The target was a lysozyme inhibitor LprI-like N-terminal domain-containing protein from Roseobacteraceae.

Target sequence, possibly a single domain: MRIALLAVMLAGPVAAQERVFDASVAEACLESVGVSGAFEDCVGQAAERCMDETDGGQTTAGMSQCLQAEAQWWDTVLNATYGELLAFSKEADAANGVEVPSQETALRDMQRAWIGYRDAKCGFERSQWGRGSGAGPAVAACLMEETAQQARVLKSALPE

Starting minibinder sequence: RYRPEKFLRYLVRMFKRRFERKNGRPAGPEDADEFLEFLKEIFDDLDKELPELAKELYLEEVSQ

The predicted pose of the binder on its target:
Amino acid sequence: MRIALLAVMLAGPVAAQERVFDASVAEACLESVGVSGAFEDCVGQAAERCMDETDGGQTTAGMSQCLQAEAQWWDTVLNATYGELLAFSKEADAANGVEVPSQETALRDMQRAWIGYRDAKCGFERSQWGRGSGAGPAVAACLMEETAQQARVLKSALPE
Amino acid sequence: RYRPEKFLRYLVRMFKRRFERKNGRPAGPEDADEFLEFLKEIFDDLDKELPELAKELYLEEVSQ
């Protein structure tokens, strides 16, 4: 059944699959544990709820979609945290002068290297499935876990 | 041939959390067959070595 455009113009869902992803599961866990040793317990929980609640969520396609959704959420956390840390680093550089190594340059260099590392690591993990149907979900899970860990790294570097 | 331990360990953790929500108790060694059925329902092309590795990783995790 098609759903026509309604009062919200232009962008109503049309014949779209309903992925049931609720970021509040991950948000609540992160609020509770922060960057502590329990942080890893938070990673994957929203995706798992998504798999349980989405029609077809217990297929390789559904798993991949739900894991990608949590990975995208961790990406938003990472980018927001990066923006905060970048602003802090620029202020520190202005206060410390040019005689010391730049925090802004080091931060930018680290993130650039991390992107390359993430892609290579997740490519290697994918290769361990050969042609198996687990390869897609494995990549999505790898991206989710790596992005969450880097978000943790950047959060740990912020002044609290 | 293929030993994708990291993703299989993720699947073990995922099963454990789901199992506990569903059953109100932690998953234990006696639940290994249910874990393997969980995998077979999702991955219908698993080869013989992957189920053995997956069981090994499951038992390692729930025995700690």

All structures and binding outcomes described here were predicted by computation, not measured.

K22L/L50W in the binder was predicted to strengthen binding to the target. Position 22, in helix 1, made no lasting contact as either lysine or leucine. In helix 3, tryptophan lay against target W129 as leucine had, and binder I42 gained a contact with target T59. The indole may have offered W129 a broader surface, but neither replacement was tested alone. This mutant became the parent sequence.

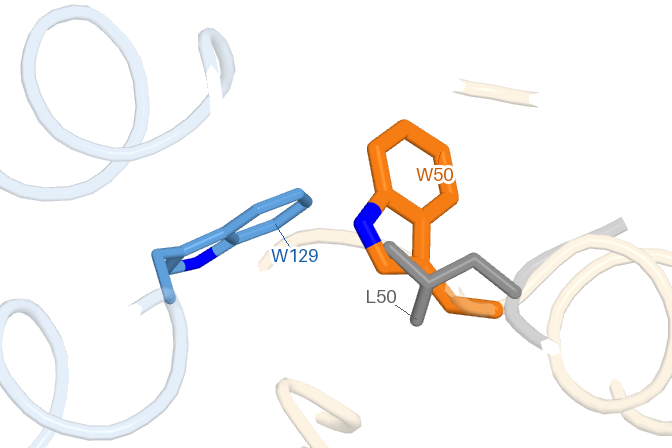
L50W beside target W129, with the old side chain in gray, the new one in orange and the target in blue. Each close-up shows one of several predicted models, with close polar atoms joined by dashes; the text follows the consensus of the predictions, so the two can differ.

Applied to this parent, L11I/R21M was predicted to be highly detrimental to binding. The mutant could not be placed reliably on the target. In the parent's helix 1, L11 had grazed target M63, while R21 had formed a salt bridge with target D52 despite the nearby positive charge of target R49. Uncharged methionine could not supply that bridge, and β-branched isoleucine may have suited the helix less well than leucine.

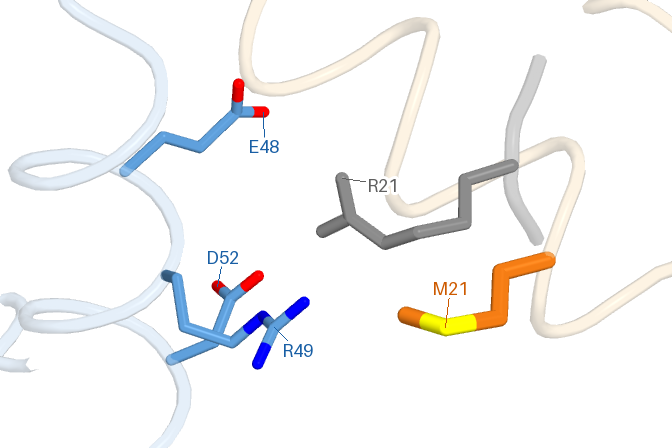
R21M with target E48, R49 and D52.

In the N23E/F38W/P51L mutant, predicted recognition of the target was better. Binder F38, in helix 2, had only brushed target Q58, whereas tryptophan, whose ring carries an NH donor, formed a hydrogen bond to it. Positions 23 and 51 stayed clear of the target. Elsewhere, binder Y10 and L11 settled against target A141 and M63, respectively, and target T60 gained a backbone hydrogen bond with binder I42 while losing contact with binder F43. The bond to Q58 was a plausible, though unproven, source of the gain. All three replacements were carried forward.

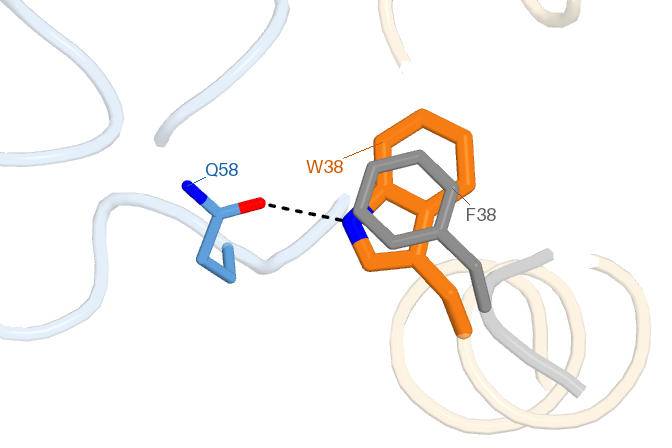
F38W with target Q58.

With P4L/F7Y/L11F/F43L, the modelled complex weakened greatly, and no dependable arrangement emerged. Each replacement altered a nonpolar contact. Binder P4 had rested on target Q128 and W129; F7 on W129, P137, A138 and A141; L11 on M63; and F43 on M63, S133, G134 and P137. An added hydroxyl at position 7, extra bulk at 11 or a lost ring at 43 could each have spoiled a close fit.

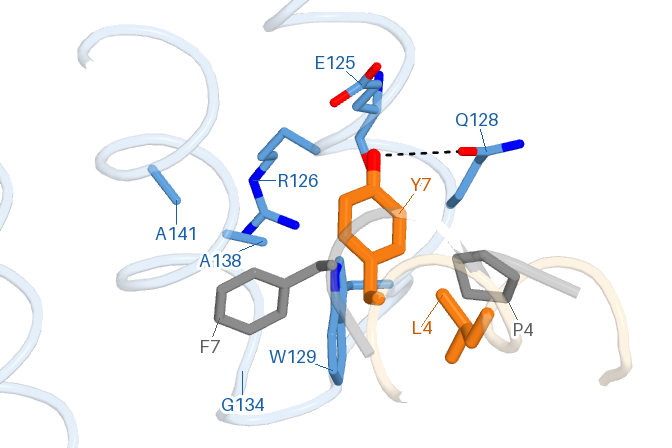
F7Y and P4L with target residues including Q128, W129, A138 and A141.

Binding was next modelled for K6L/R21W, which hurt it severely. In helix 1, K6 had formed salt bridges with target E125 and E145, but leucine merely lay against E125. Tryptophan at binder position 21 lost the bridge to target D52 and found no other partner. Although both replacements removed a positive charge near a like one, target K121 or R49, the loss of acidic partners apparently mattered more.

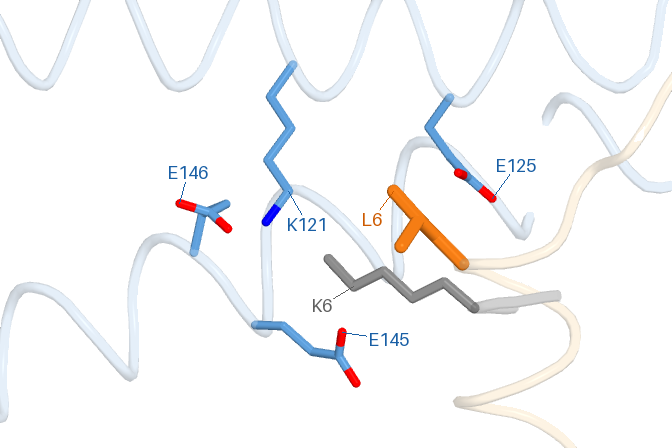
K6L with target K121, E125, E145 and E146.

P26K/E41A/W50D/K55R in the binder left predicted binding about as it was, and the parent sequence was retained. Positions 26 and 55 did not engage the target, and position 41 skimmed target Q58 before and after. Aspartate at 50 gave up the contact with target W129, and the links from binder K6 to target E145 and from binder Y10 to target E48 also lapsed. These interactions seemed dispensable, unless the other replacements compensated.

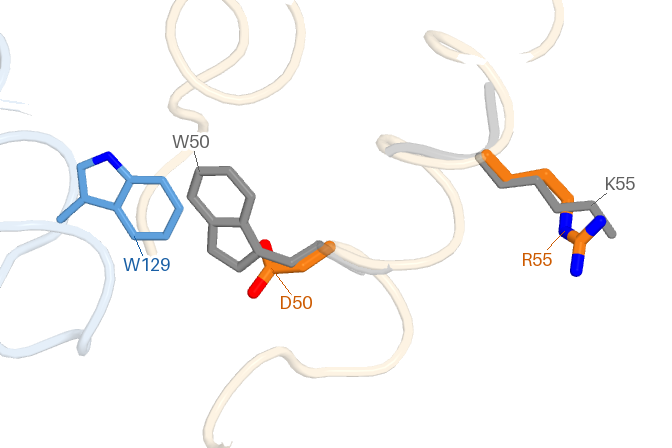
W50D and K55R with target W129.

Applied to the same parent, Y2K/R3F/R13L/G28K was predicted to be beneficial for binding. Binder Y2, in the N-terminal loop, lost its contact with target Q128, and R13, in helix 1, lost its salt bridge with target E145. None of the four new side chains touched the target consistently, so the contacts did not explain the gain. An effect on the binder's own fold was possible. This mutant became the parent sequence.

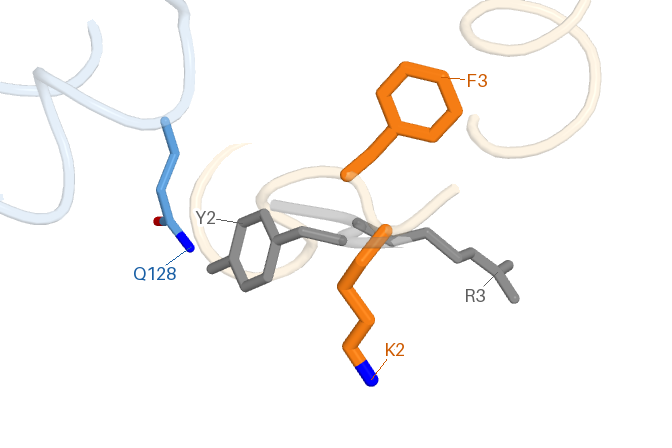
Y2K and R3F with target Q128.

In the F7M/R17H/R18L/I42Y mutant, predicted recognition was far poorer, with no credible placement on the target. Binder R17 had paired with target E48 and hydrogen-bonded to the backbone of target D41 and V43, while R18 had paired with target D52. Histidine and leucine lacked arginine's reach and dependable charge. The mutant also removed the ring of binder F7 and put a bulky tyrosine where I42 had fitted against target Q58, T59, T60 and M63. Any of these could have contributed.

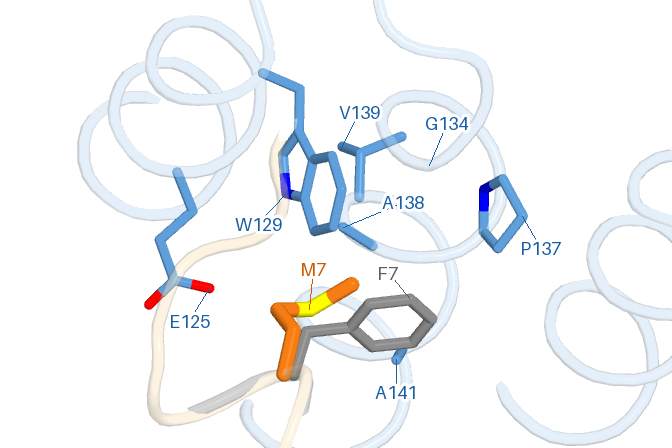
F7M, laid onto the parent's pose, with target residues including W129, P137, A138 and A141.

With F7M/Y10E/R17F, the predicted complex weakened sharply and had no well-defined geometry. Binder Y10 had hydrogen-bonded to target E48 and lain against target L67, A141 and M144. Glutamate would have brought a negative charge to this largely nonpolar patch, close to E48, just as phenylalanine at 17 removed a salt bridge to that same acid. Flexible methionine may also have been a poor substitute for the flat ring of binder F7.

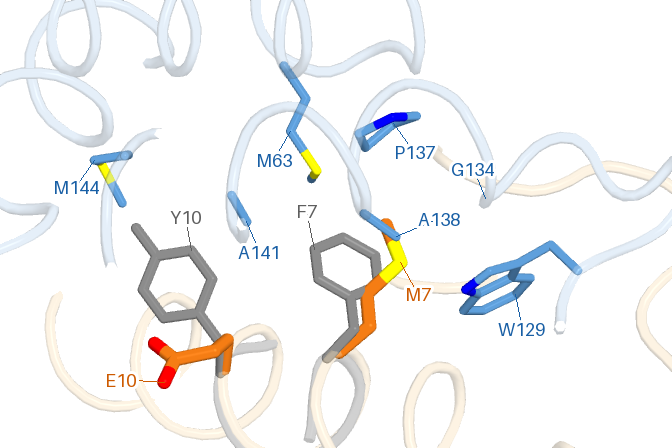
F7M and Y10E, laid onto the parent's pose, with target residues including W129, P137, A141 and M144.

Binding was modelled for E41Q/F43N, which hurt it badly and left the binder's position uncertain. Binder E41 had been marginal to the interface and had already given way to alanine in a neutral mutant. F43, in the loop after helix 2, had covered target T60, M63, S133 and G134. The likelier cause was therefore asparagine, too small and polar to stand in for that ring.

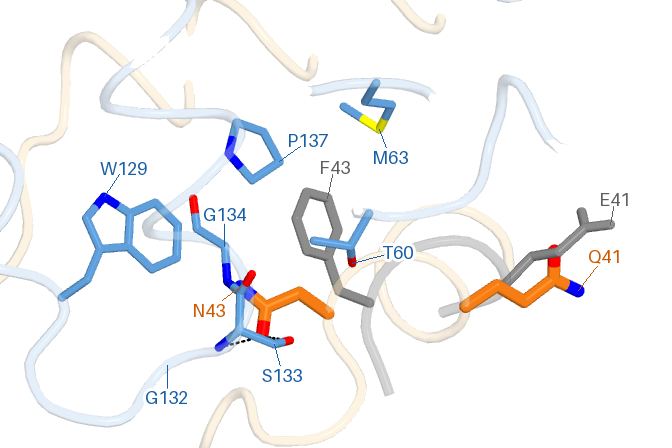
F43N and E41Q with target residues including T60, M63, S133 and G134.

R21K/D44L in the binder was predicted to weaken binding greatly. Lysine kept the salt bridge with target D52 but no longer lay against target R49, and loop position 44 only grazed target S133 in either form. Farther away, binder K6 lost its bridge to target E125, and Y10 parted from target A141 and M144. Preserving the charge at 21 was thus not enough in this mutant. Arginine's shape may have mattered, or leucine may have disturbed the binder loop.

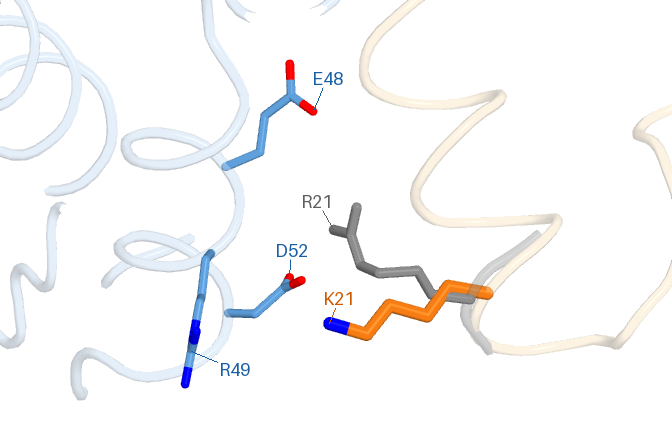
R21K with target E48, R49 and D52.

Applied to the parent, R1G/K16R/E23G/L59Y was predicted to be roughly neutral for binding, and it was not carried forward. These binder positions lay at the N terminus, in helix 1 and in helix 3. None engaged the target before or after replacement, which probably explained their tolerance.

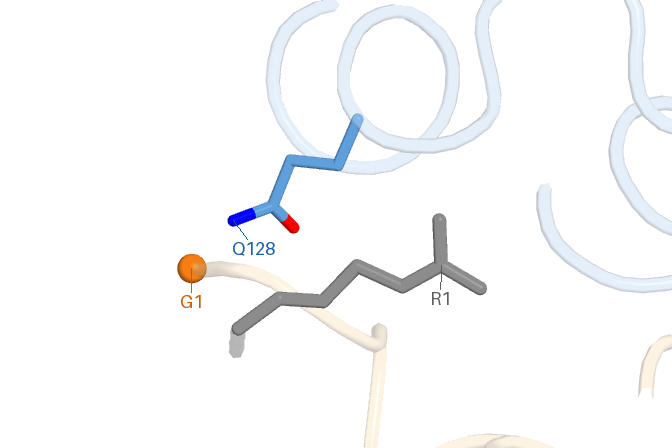
R1G near target Q128, with the parent binder laid onto the mutant's pose.

In the F43E/D45S mutant, predicted recognition was much poorer, and no trustworthy complex was obtained. Glutamate put a charge where binder F43 had met target M63 and its neighbors. Binder D45, in the same loop, had hydrogen-bonded to both the side chain and the backbone of target S133, an arrangement that the shorter serine was unlikely to reproduce.

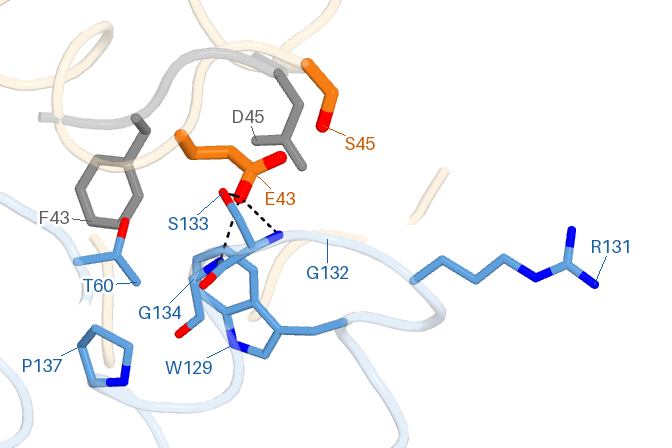
F43E and D45S with target residues including T60, G132, S133 and G134.

Owing to L11I/I42V, the modelled complex weakened. Isoleucine at 11 still met target M63. Valine at 42, one carbon smaller than isoleucine, kept target Q58, T59 and M63 but no longer reached T60. Binder Y10 also lost target M144, R17 lost its bond to the backbone of target D41, and F43 lost target S133. These conservative replacements appeared to loosen the fit across the interface.

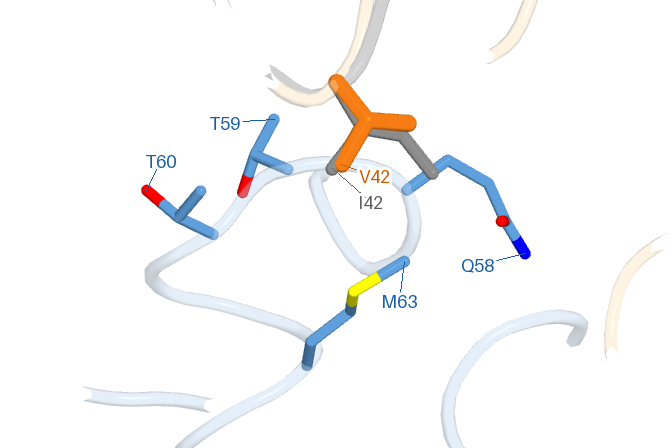
I42V with target Q58, T59, T60 and M63.

Binding was modelled for L11I/R18S, which hurt it greatly. Binder R18 had formed a salt bridge with target D52 and rested against Q58; serine offered only a hydrogen bond to D52. Isoleucine at 11 now scarcely reached target M63, binder M14 lost that residue, and the hydrogen bonds from binder Y10 to target E48 and from R17 to target D41 disappeared. The steeper decline than with L11I/I42V suggested that the long, charged side chain at 18 helped seat helix 1.

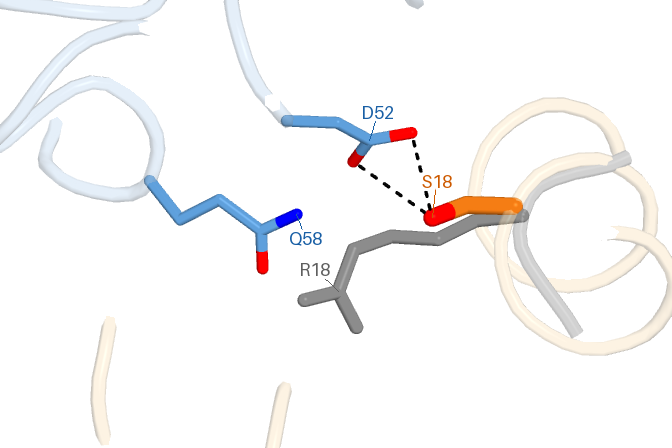
R18S with target D52 and Q58.

L13F/K16R/E34A in the binder was predicted to weaken binding. None of these positions, in helices 1 and 2, made a persistent target contact in either form. Among small shifts elsewhere, binder F43 lost target M63 and Y10 lost its hydrogen bond to target E48, while I42 gained a backbone bond with target T60. The effect was presumably indirect, and the contacts did not identify its source.

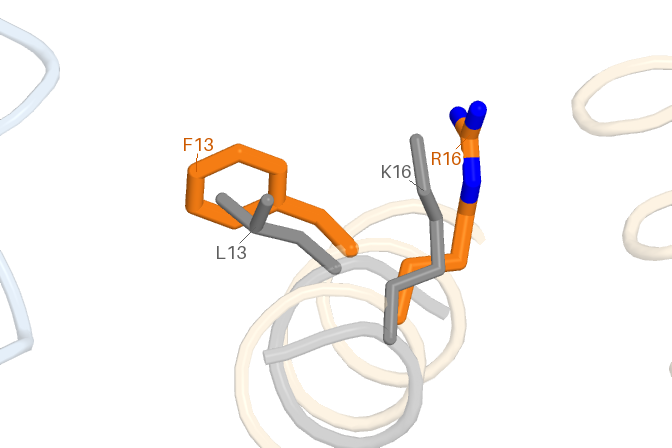
L13F and K16R, with no target residue close enough to be drawn.

Applied to the parent, Y10E/R21Y/E41H/F43D was predicted to be strongly detrimental to binding, and the mutant found no convincing position on the target. Acids replaced the binder rings that had covered target L67, A141 and M144 (Y10) and target M63 and G134 (F43). Tyrosine at 21 could not form the salt bridge with target D52. These losses probably outweighed the change at peripheral position 41.

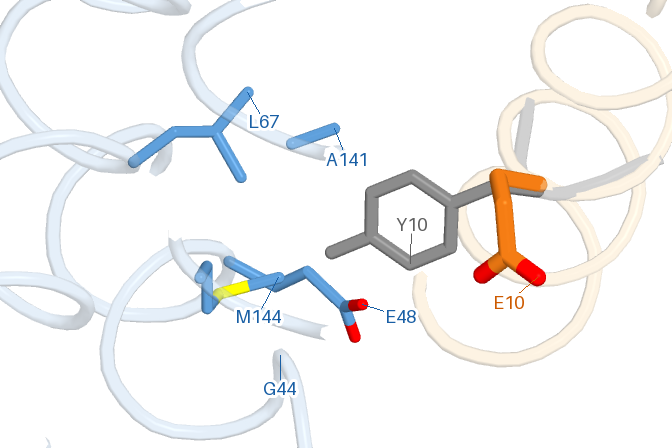
Y10E, laid onto the parent's pose, with target G44, E48, L67, A141 and M144.

The best design was therefore the parent sequence carrying Y2K/R3F/R13L/K22L/N23E/G28K/F38W/L50W/P51L. It was predicted to bind far better than the starting design, through a confidently modelled interface.

Final sequence: RKFPEKFLRYLVLMFKRRFERLEGRPAKPEDADEFLEWLKEIFDDLDKEWLELAKELYLEEVSQ

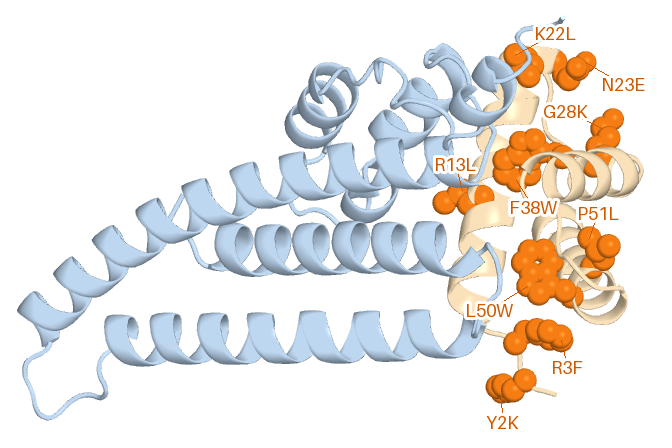
The final complex, with the target in pale blue, the binder in pale orange and side chains that differ from the start as orange spheres.

Because replacements were always made in groups, the preferences of individual positions remained inferences. Overall, the predictions favored a closely fitted nonpolar center flanked by charge pairs. In the center, they favored binder F7 against target W129, P137, A138 and A141; Y10 against L67, A141 and M144; and L11, M14, I42 and F43 around M63. On the flanks, they favored long, basic binder side chains facing target acids: K6 at E125, R17 at E48, and both R18 and R21 at D52. Hydrogen bonds from binder W38 to target Q58 and from binder D45 to target S133 completed the preferred arrangement, whereas binder positions 2, 13 and 50 could give up their contacts.

The predictions argued against polar or acidic replacements for binder Y10 and F43, against removing the interface's basic side chains, and against assuming that similar residues were interchangeable. Every mutant that altered binder position 7, 11, 21, 42 or 43 fared worse, even when the replacement there was conservative.